Designing a minibinder against bacterial thioredoxin

A binder to an exposed protein surface must displace water from both polar and apolar groups, and repay that cost with hydrogen bonds and close packing. The surface in question belonged to bacterial thioredoxin, a small redox protein, and was formed largely by loops.

The target had the sequence: MATELNKTTFKSEIIDAKANALVDFYAPWCGPCRMMGPIIDSLAAKFPNAKIVKVNIDESPEIAEAYNVSVIPTLVFFKGGEAVNTQVGVVAEAELAKQIQEML

The starting minibinder, of 80 residues, had the sequence: NEKKYRFLVDLEMTDLKTGKIGPATMFGYKTKKELIRKIRELANDPNYSAEVLGMYAIDYDGEIDVEELKEEARRILRNR

All structures and binding outcomes described here were computed predictions, with no measurement behind them. Each variant was made from the parent sequence, meaning the best design so far, and compared with it. Substitutions always refer to the binder.

In the starting model, the binder's second strand formed backbone hydrogen bonds from Pro23, Thr25 and Phe27 to target Val90, Ile72 and Ser70, respectively.

Against the parent sequence, Pro23→Tyr with Tyr48→Trp was predicted to lose heavily on binding. Tyr23 kept the hydrogen bond to target Val90 but no longer packed against it. On the third strand, Trp48 still touched target Val88 but lacked tyrosine's hydrogen bond to its backbone. Either loss could have contributed.

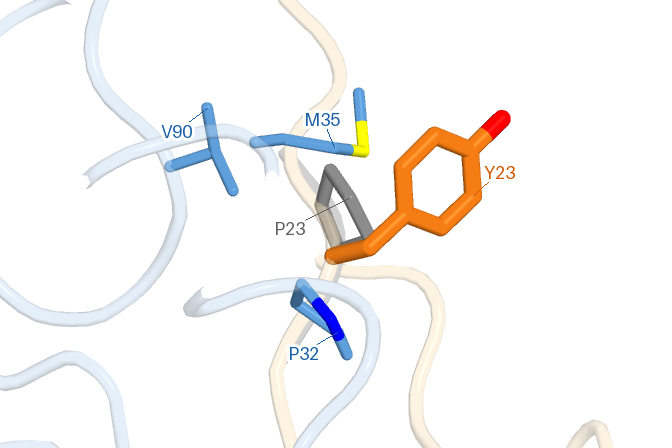
Pro23→Tyr is shown with the old side chain gray, the new one orange, and target Pro32, Met35 and Val90 blue. In every panel, a dashed line is a polar contact in that particular model; only those that persist from model to model count as bonds in the text.

Predicted binding for the Ala24→Glu, Phe27→Asn variant was far weaker than for the parent. Ala24 had grazed target Pro32, Val71, Ile72, Pro73 and Gly89, while Phe27 had rested against Trp29, Ile57, Val69, Ser70 and Ile72. The variant could not be placed reliably, perhaps because these largely apolar surroundings suited polar groups poorly.

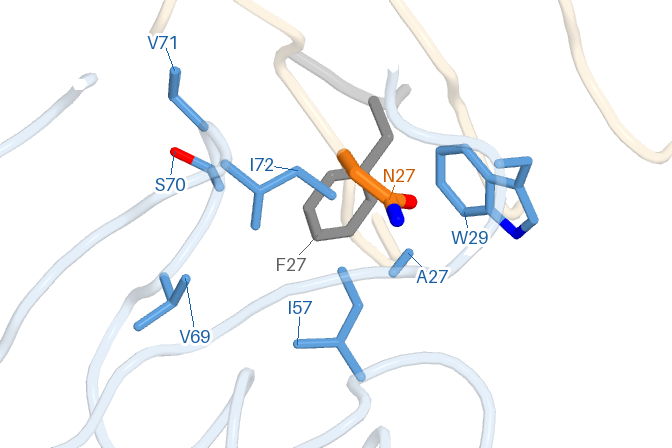
Phe27→Asn is shown among target residues including Trp29, Ile57 and Ile72.

Ala24→Pro alone greatly weakened the computed affinity, and again no dependable bound arrangement emerged. Proline lacks an amide hydrogen and restricts the backbone, so it may have distorted the strand that paired with the target.

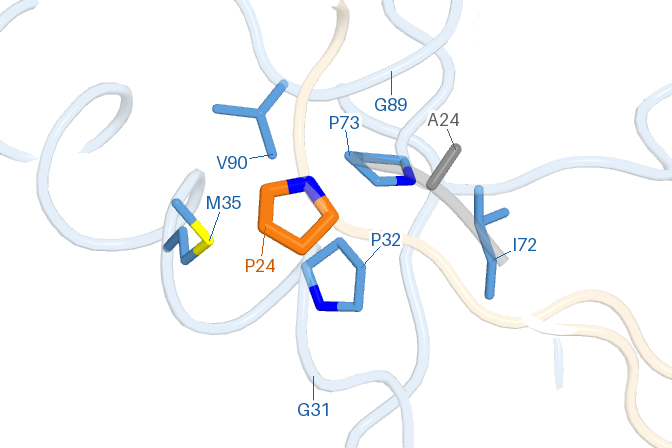
Ala24→Pro is overlaid on the parent's pose near target Pro32, Ile72, Pro73 and Val90.

When Phe27→His was introduced, modelled binding declined sharply. Histidine retained the contact with target Trp29 and the backbone bond to Ser70, and added a hydrogen bond to Asp58, but gave up packing with Ile57, Val69, Ser70 and Ile72. The new polar bond apparently could not replace the buried apolar surface.

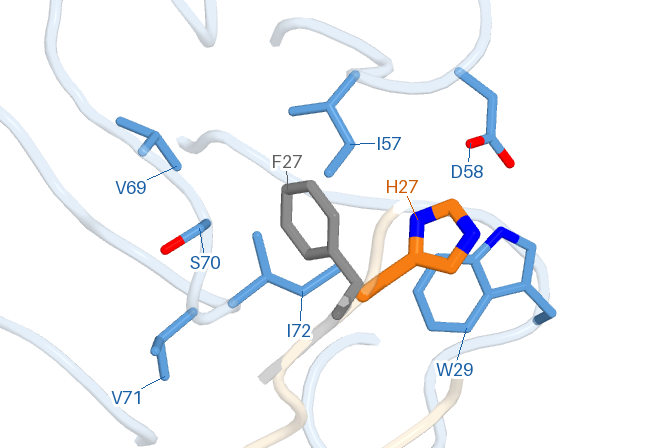
Phe27→His is shown with target Trp29, Ile57, Asp58 and Ile72.

With Leu8→Asn and Pro23→Ala together, affinity was expected to rise. On the first strand, Asn8 lay against target Trp29 as leucine had. Ala23 kept the contact with target Pro32 and the backbone bond to Val90, while shedding packing with Met35 and Val90. These contacts did not explain the gain. The variant became the parent sequence.

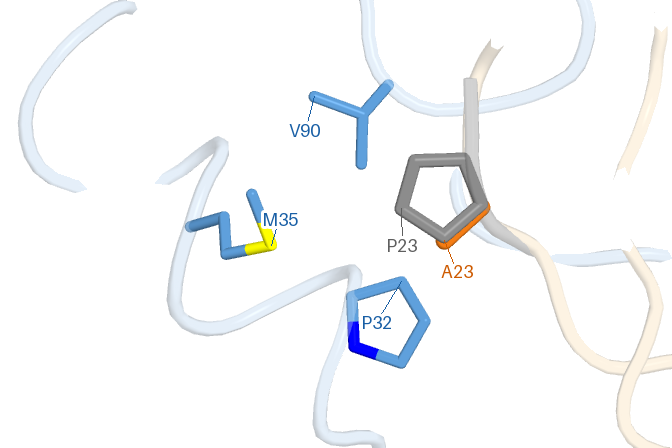
Pro23→Ala is shown beside target Pro32, Met35 and Val90.

As for Phe27→Leu, the binder was predicted to bind far worse. Leucine reached target Trp29, Ile57, Ser70 and Ile72, but missed Val69 and Val71, both touched by the ring in this parent. Binder Asn8 also left Trp29, although binder Lys20 gained a salt bridge to target Glu95. Hydrophobicity seemed insufficient without the ring's size and shape.

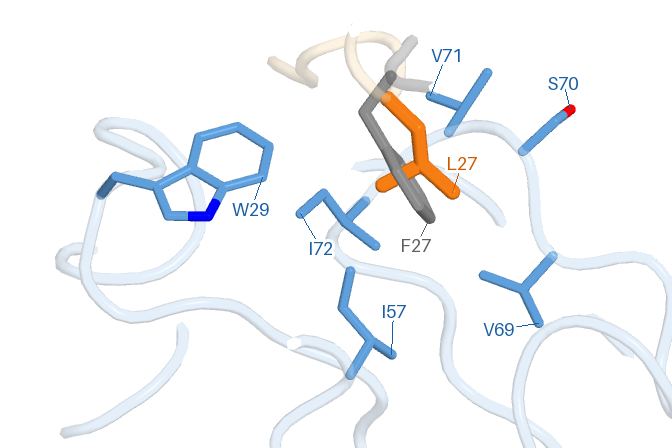
Phe27→Leu is shown with target Trp29, Ile57, Val69 and Val71.

Arg6→Ile lost to the parent by a wide margin in predicted binding. This first-strand arginine had formed a salt bridge with target Asp58 in the starting design, but it had no persistent contact in the current parent, and neither did isoleucine. The contacts left the loss unexplained.

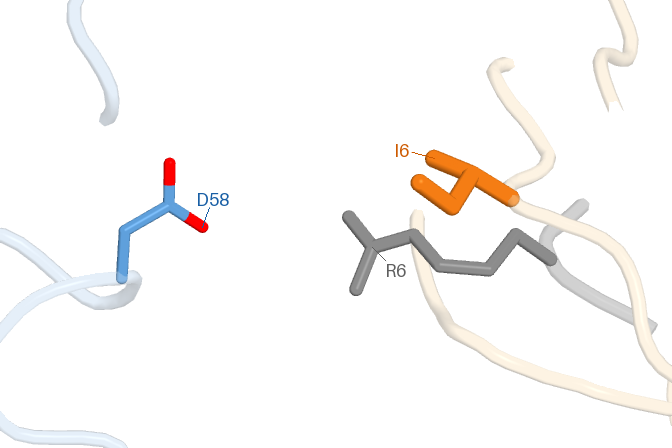
Arg6→Ile is shown with target Asp58.

Computed binding strength for the Tyr48→Phe variant was far below the parent's. The ring still lay against target Val88, but removing the hydroxyl abolished the hydrogen bond to that residue's backbone. So small a chemical change suggested that this bond mattered, consistent with its loss in the earlier Trp48 variant.

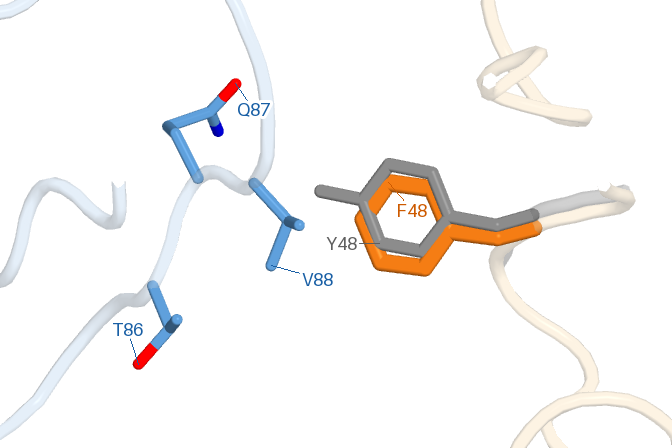
Tyr48→Phe is shown beside target Thr86, Gln87 and Val88.

Thr25→Ile improved the predicted affinity. Threonine had supplied only a backbone hydrogen bond to target Ile72. Isoleucine preserved it and added packing against target Trp29, Cys30 and Pro32. Both residues are β-branched and suit a strand, but the larger, apolar isoleucine probably covered this patch better. It was carried into the parent sequence.

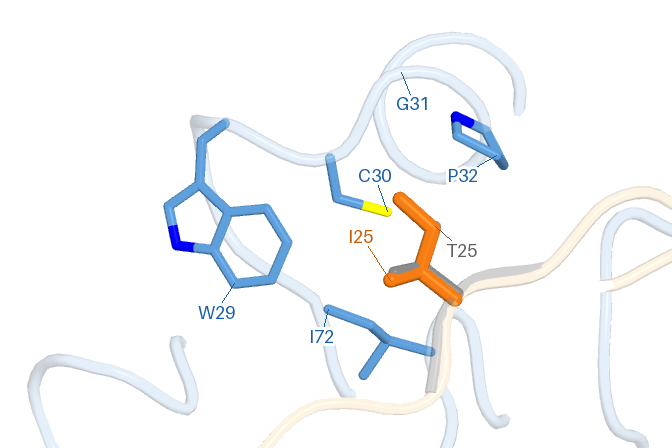
Thr25→Ile is shown with target Trp29, Cys30, Gly31, Pro32 and Ile72.

When Ala23→Pro restored the original residue, modelled binding declined. Contact with target Pro32 remained, but the backbone bond to Val90 disappeared. Proline had made that bond in the starting design, so its fit may have depended on its neighbours. In this background, alanine was preferred.

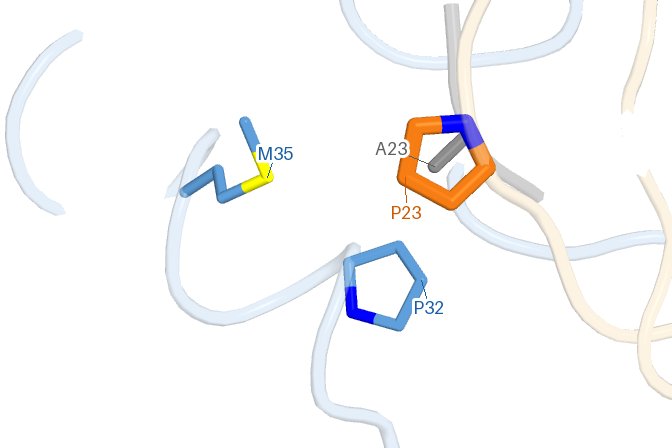
Ala23→Pro is shown beside target Pro32 and Met35.

With Phe27→His in the Ile25 parent, affinity was expected to fall steeply. Only the packing with target Trp29 and the backbone bond to Ser70 survived. The added packing at binder position 25 evidently had not made the phenyl ring dispensable.

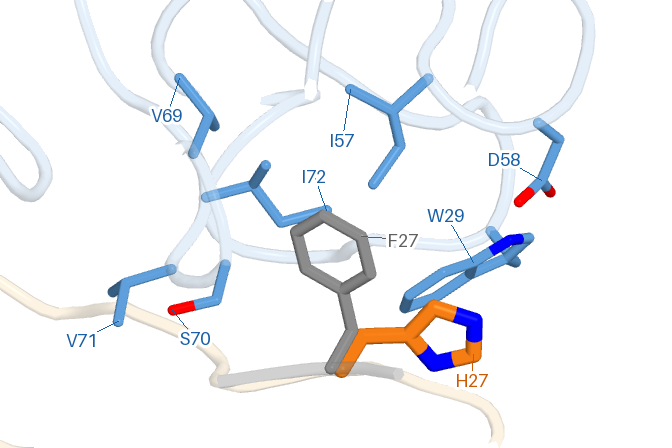
Phe27→His is shown among target Trp29, Ile57, Asp58 and Val69 through Ile72.

As for Asp15→Glu with Phe27→Gln, predicted binding ended up far worse. Either acid at first-strand position 15 merely brushed target Gln87. Gln27 kept only the contact with target Trp29, losing even the backbone bond to Ser70, while binder Lys20 gained a salt bridge to target Glu95. Position 27 was the likelier cause, although the substitutions were not separated.

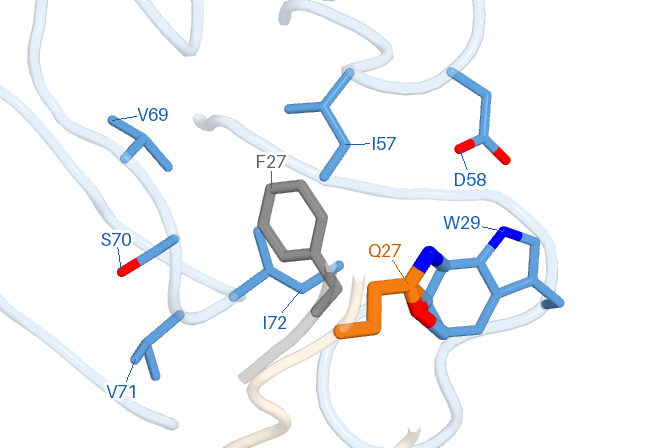
Phe27→Gln is shown with target Trp29, Ile57, Ser70 and Ile72.

Against the parent, Ala24→Ile lost heavily in computed binding. Isoleucine packed against target Val71 and Val88, and binder Arg6 regained its salt bridge to Asp58. However, binder Leu11 parted from target Val71, Phe27 from Trp29, and Ala23 from its hydrogen bond to Val90. The extra bulk seemed to pry neighbouring contacts apart.

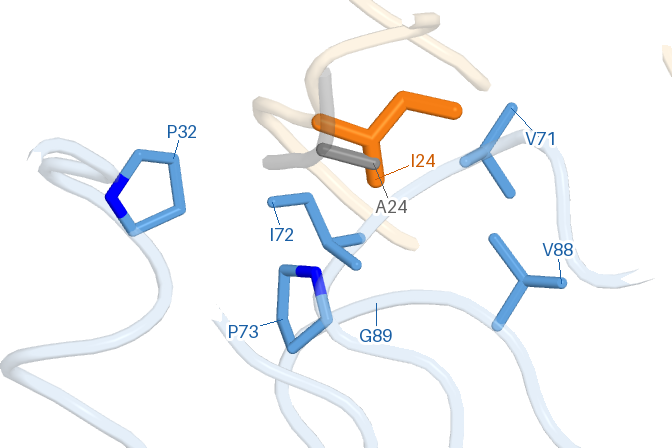
Ala24→Ile is shown among target Pro32, Val71, Pro73 and Val88.

Predicted binding for the Glu41→Tyr variant was weaker than for the parent. Glu41, on the binder's first helix, had lightly touched target Asn68, whereas tyrosine found no lasting partner. So marginal a contact offered little explanation.

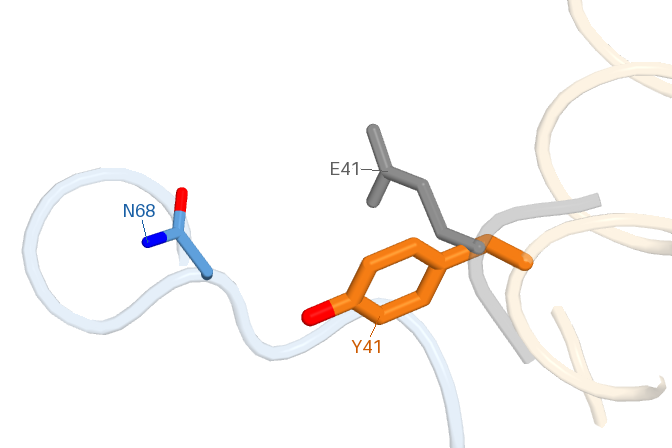
Glu41→Tyr is shown with target Asn68.

Phe27→Leu with Tyr48→Val greatly weakened the modelled affinity, and no reliable complex was obtained. The pair removed both the ring that met target Trp29 and its neighbours and the hydroxyl that bonded to Val88. Removing either had already appeared costly.

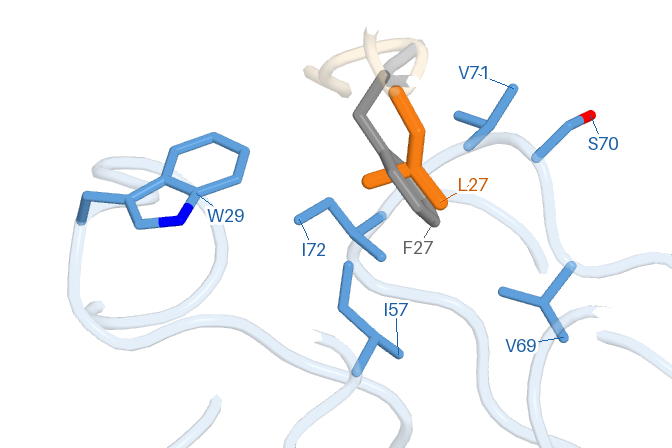
Phe27→Leu is shown with target Trp29, Ile57 and Val69 through Ile72.

When Lys30→Trp was introduced, predicted binding improved. Lysine, further along the second strand, had made no stable contact, whereas tryptophan settled against target Ser70. Its broad indole ring probably extended the interface beside the existing backbone pairing. Trp30 joined the parent sequence.

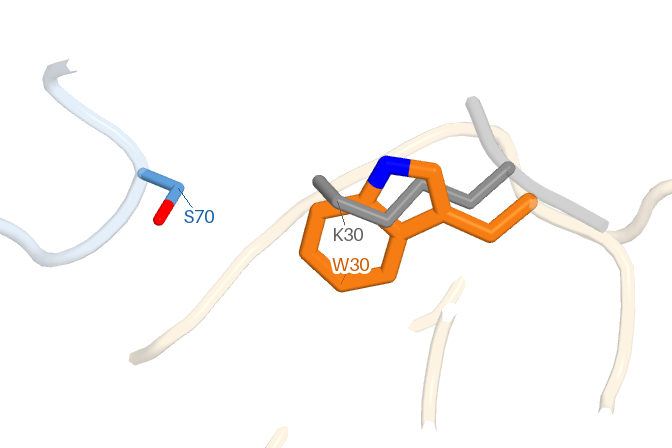
Lys30→Trp is shown beside target Ser70.

With Phe27→Asn alone, affinity was expected to fall sharply. Asparagine held the contact with target Trp29 and the backbone bond to Ser70, but the rest of the ring's packing vanished, and binder Asn8 lost touch with Trp29. A short polar side chain presumably left the apolar patch poorly covered.

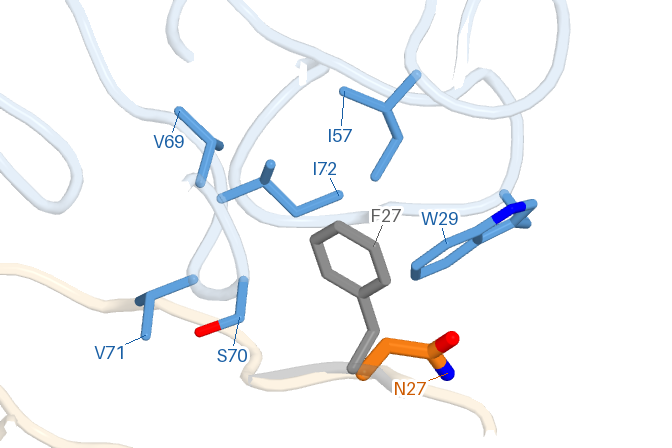
Phe27→Asn is shown with target Trp29, Ile57, Ser70 and Ile72.

As for Asn8→Arg with Ala24→Leu, the binder fared far worse in computed binding. Arg8 stayed against target Trp29 and added a salt bridge to Asp58, while Leu24 met Val71 and Val88. Yet the binder shifted, separating its Leu11 from target Val71 and its Met13 from Val88, and breaking the bond from Ala23 to Val90. The resemblance to Ile24 suggested crowding, although Arg8 was never tested alone.

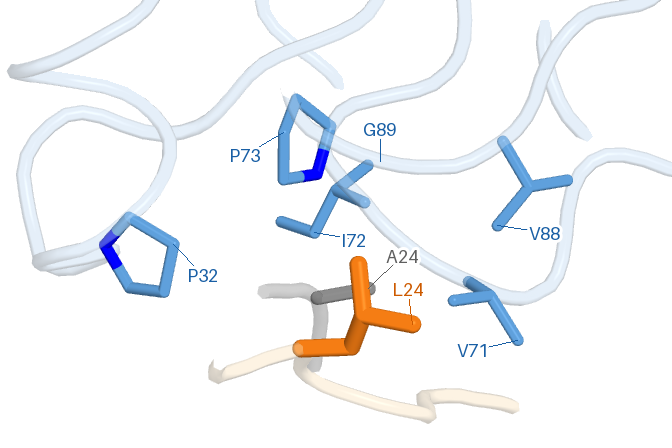
Ala24→Leu is shown among target Pro32, Val71, Pro73 and Val88.

The best design therefore carried Leu8→Asn, Pro23→Ala, Thr25→Ile and Lys30→Trp. It was predicted to bind far better than the starting design, and its interface was modelled with confidence.

Its sequence was: NEKKYRFNVDLEMTDLKTGKIGAAIMFGYWTKKELIRKIRELANDPNYSAEVLGMYAIDYDGEIDVEELKEEARRILRNR

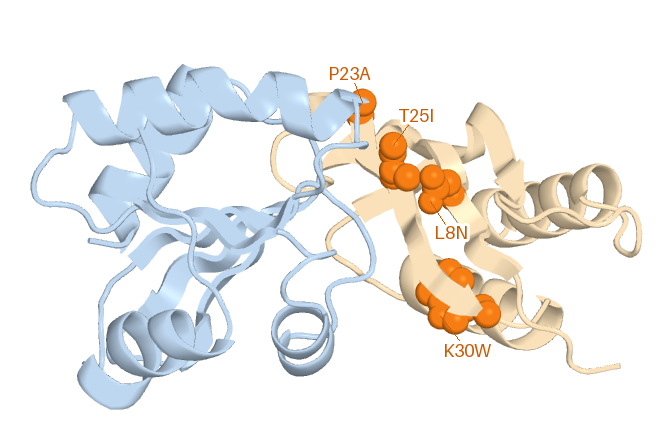
The final complex is shown with the target pale blue, the binder pale orange, and the side chains that differ from the start as orange spheres.

Overall, the predictions favored a binder strand whose positions 23, 25 and 27 bonded to the backbone of target Val90, Ile72 and Ser70. Along it, they preferred alanine to proline at 23, apolar isoleucine at 25, phenylalanine at 27 to span the patch from target Trp29 to Val71, and tryptophan at 30. Binder position 48 called for tyrosine, which in the final model bonded to the backbone of target Thr86 and Val88. Binder Asn8, Leu11, Met13 and Met26 supplied further packing, and Lys38 a hydrogen bond to target Asn68.

The predictions disfavored smaller or polar residues at binder position 27, loss of the hydroxyl at 48, and every replacement tried for the small Ala24. They also favored keeping Arg6 and Glu41, for reasons the contacts did not reveal. No new salt bridge rescued a variant that had lost central packing or backbone pairing.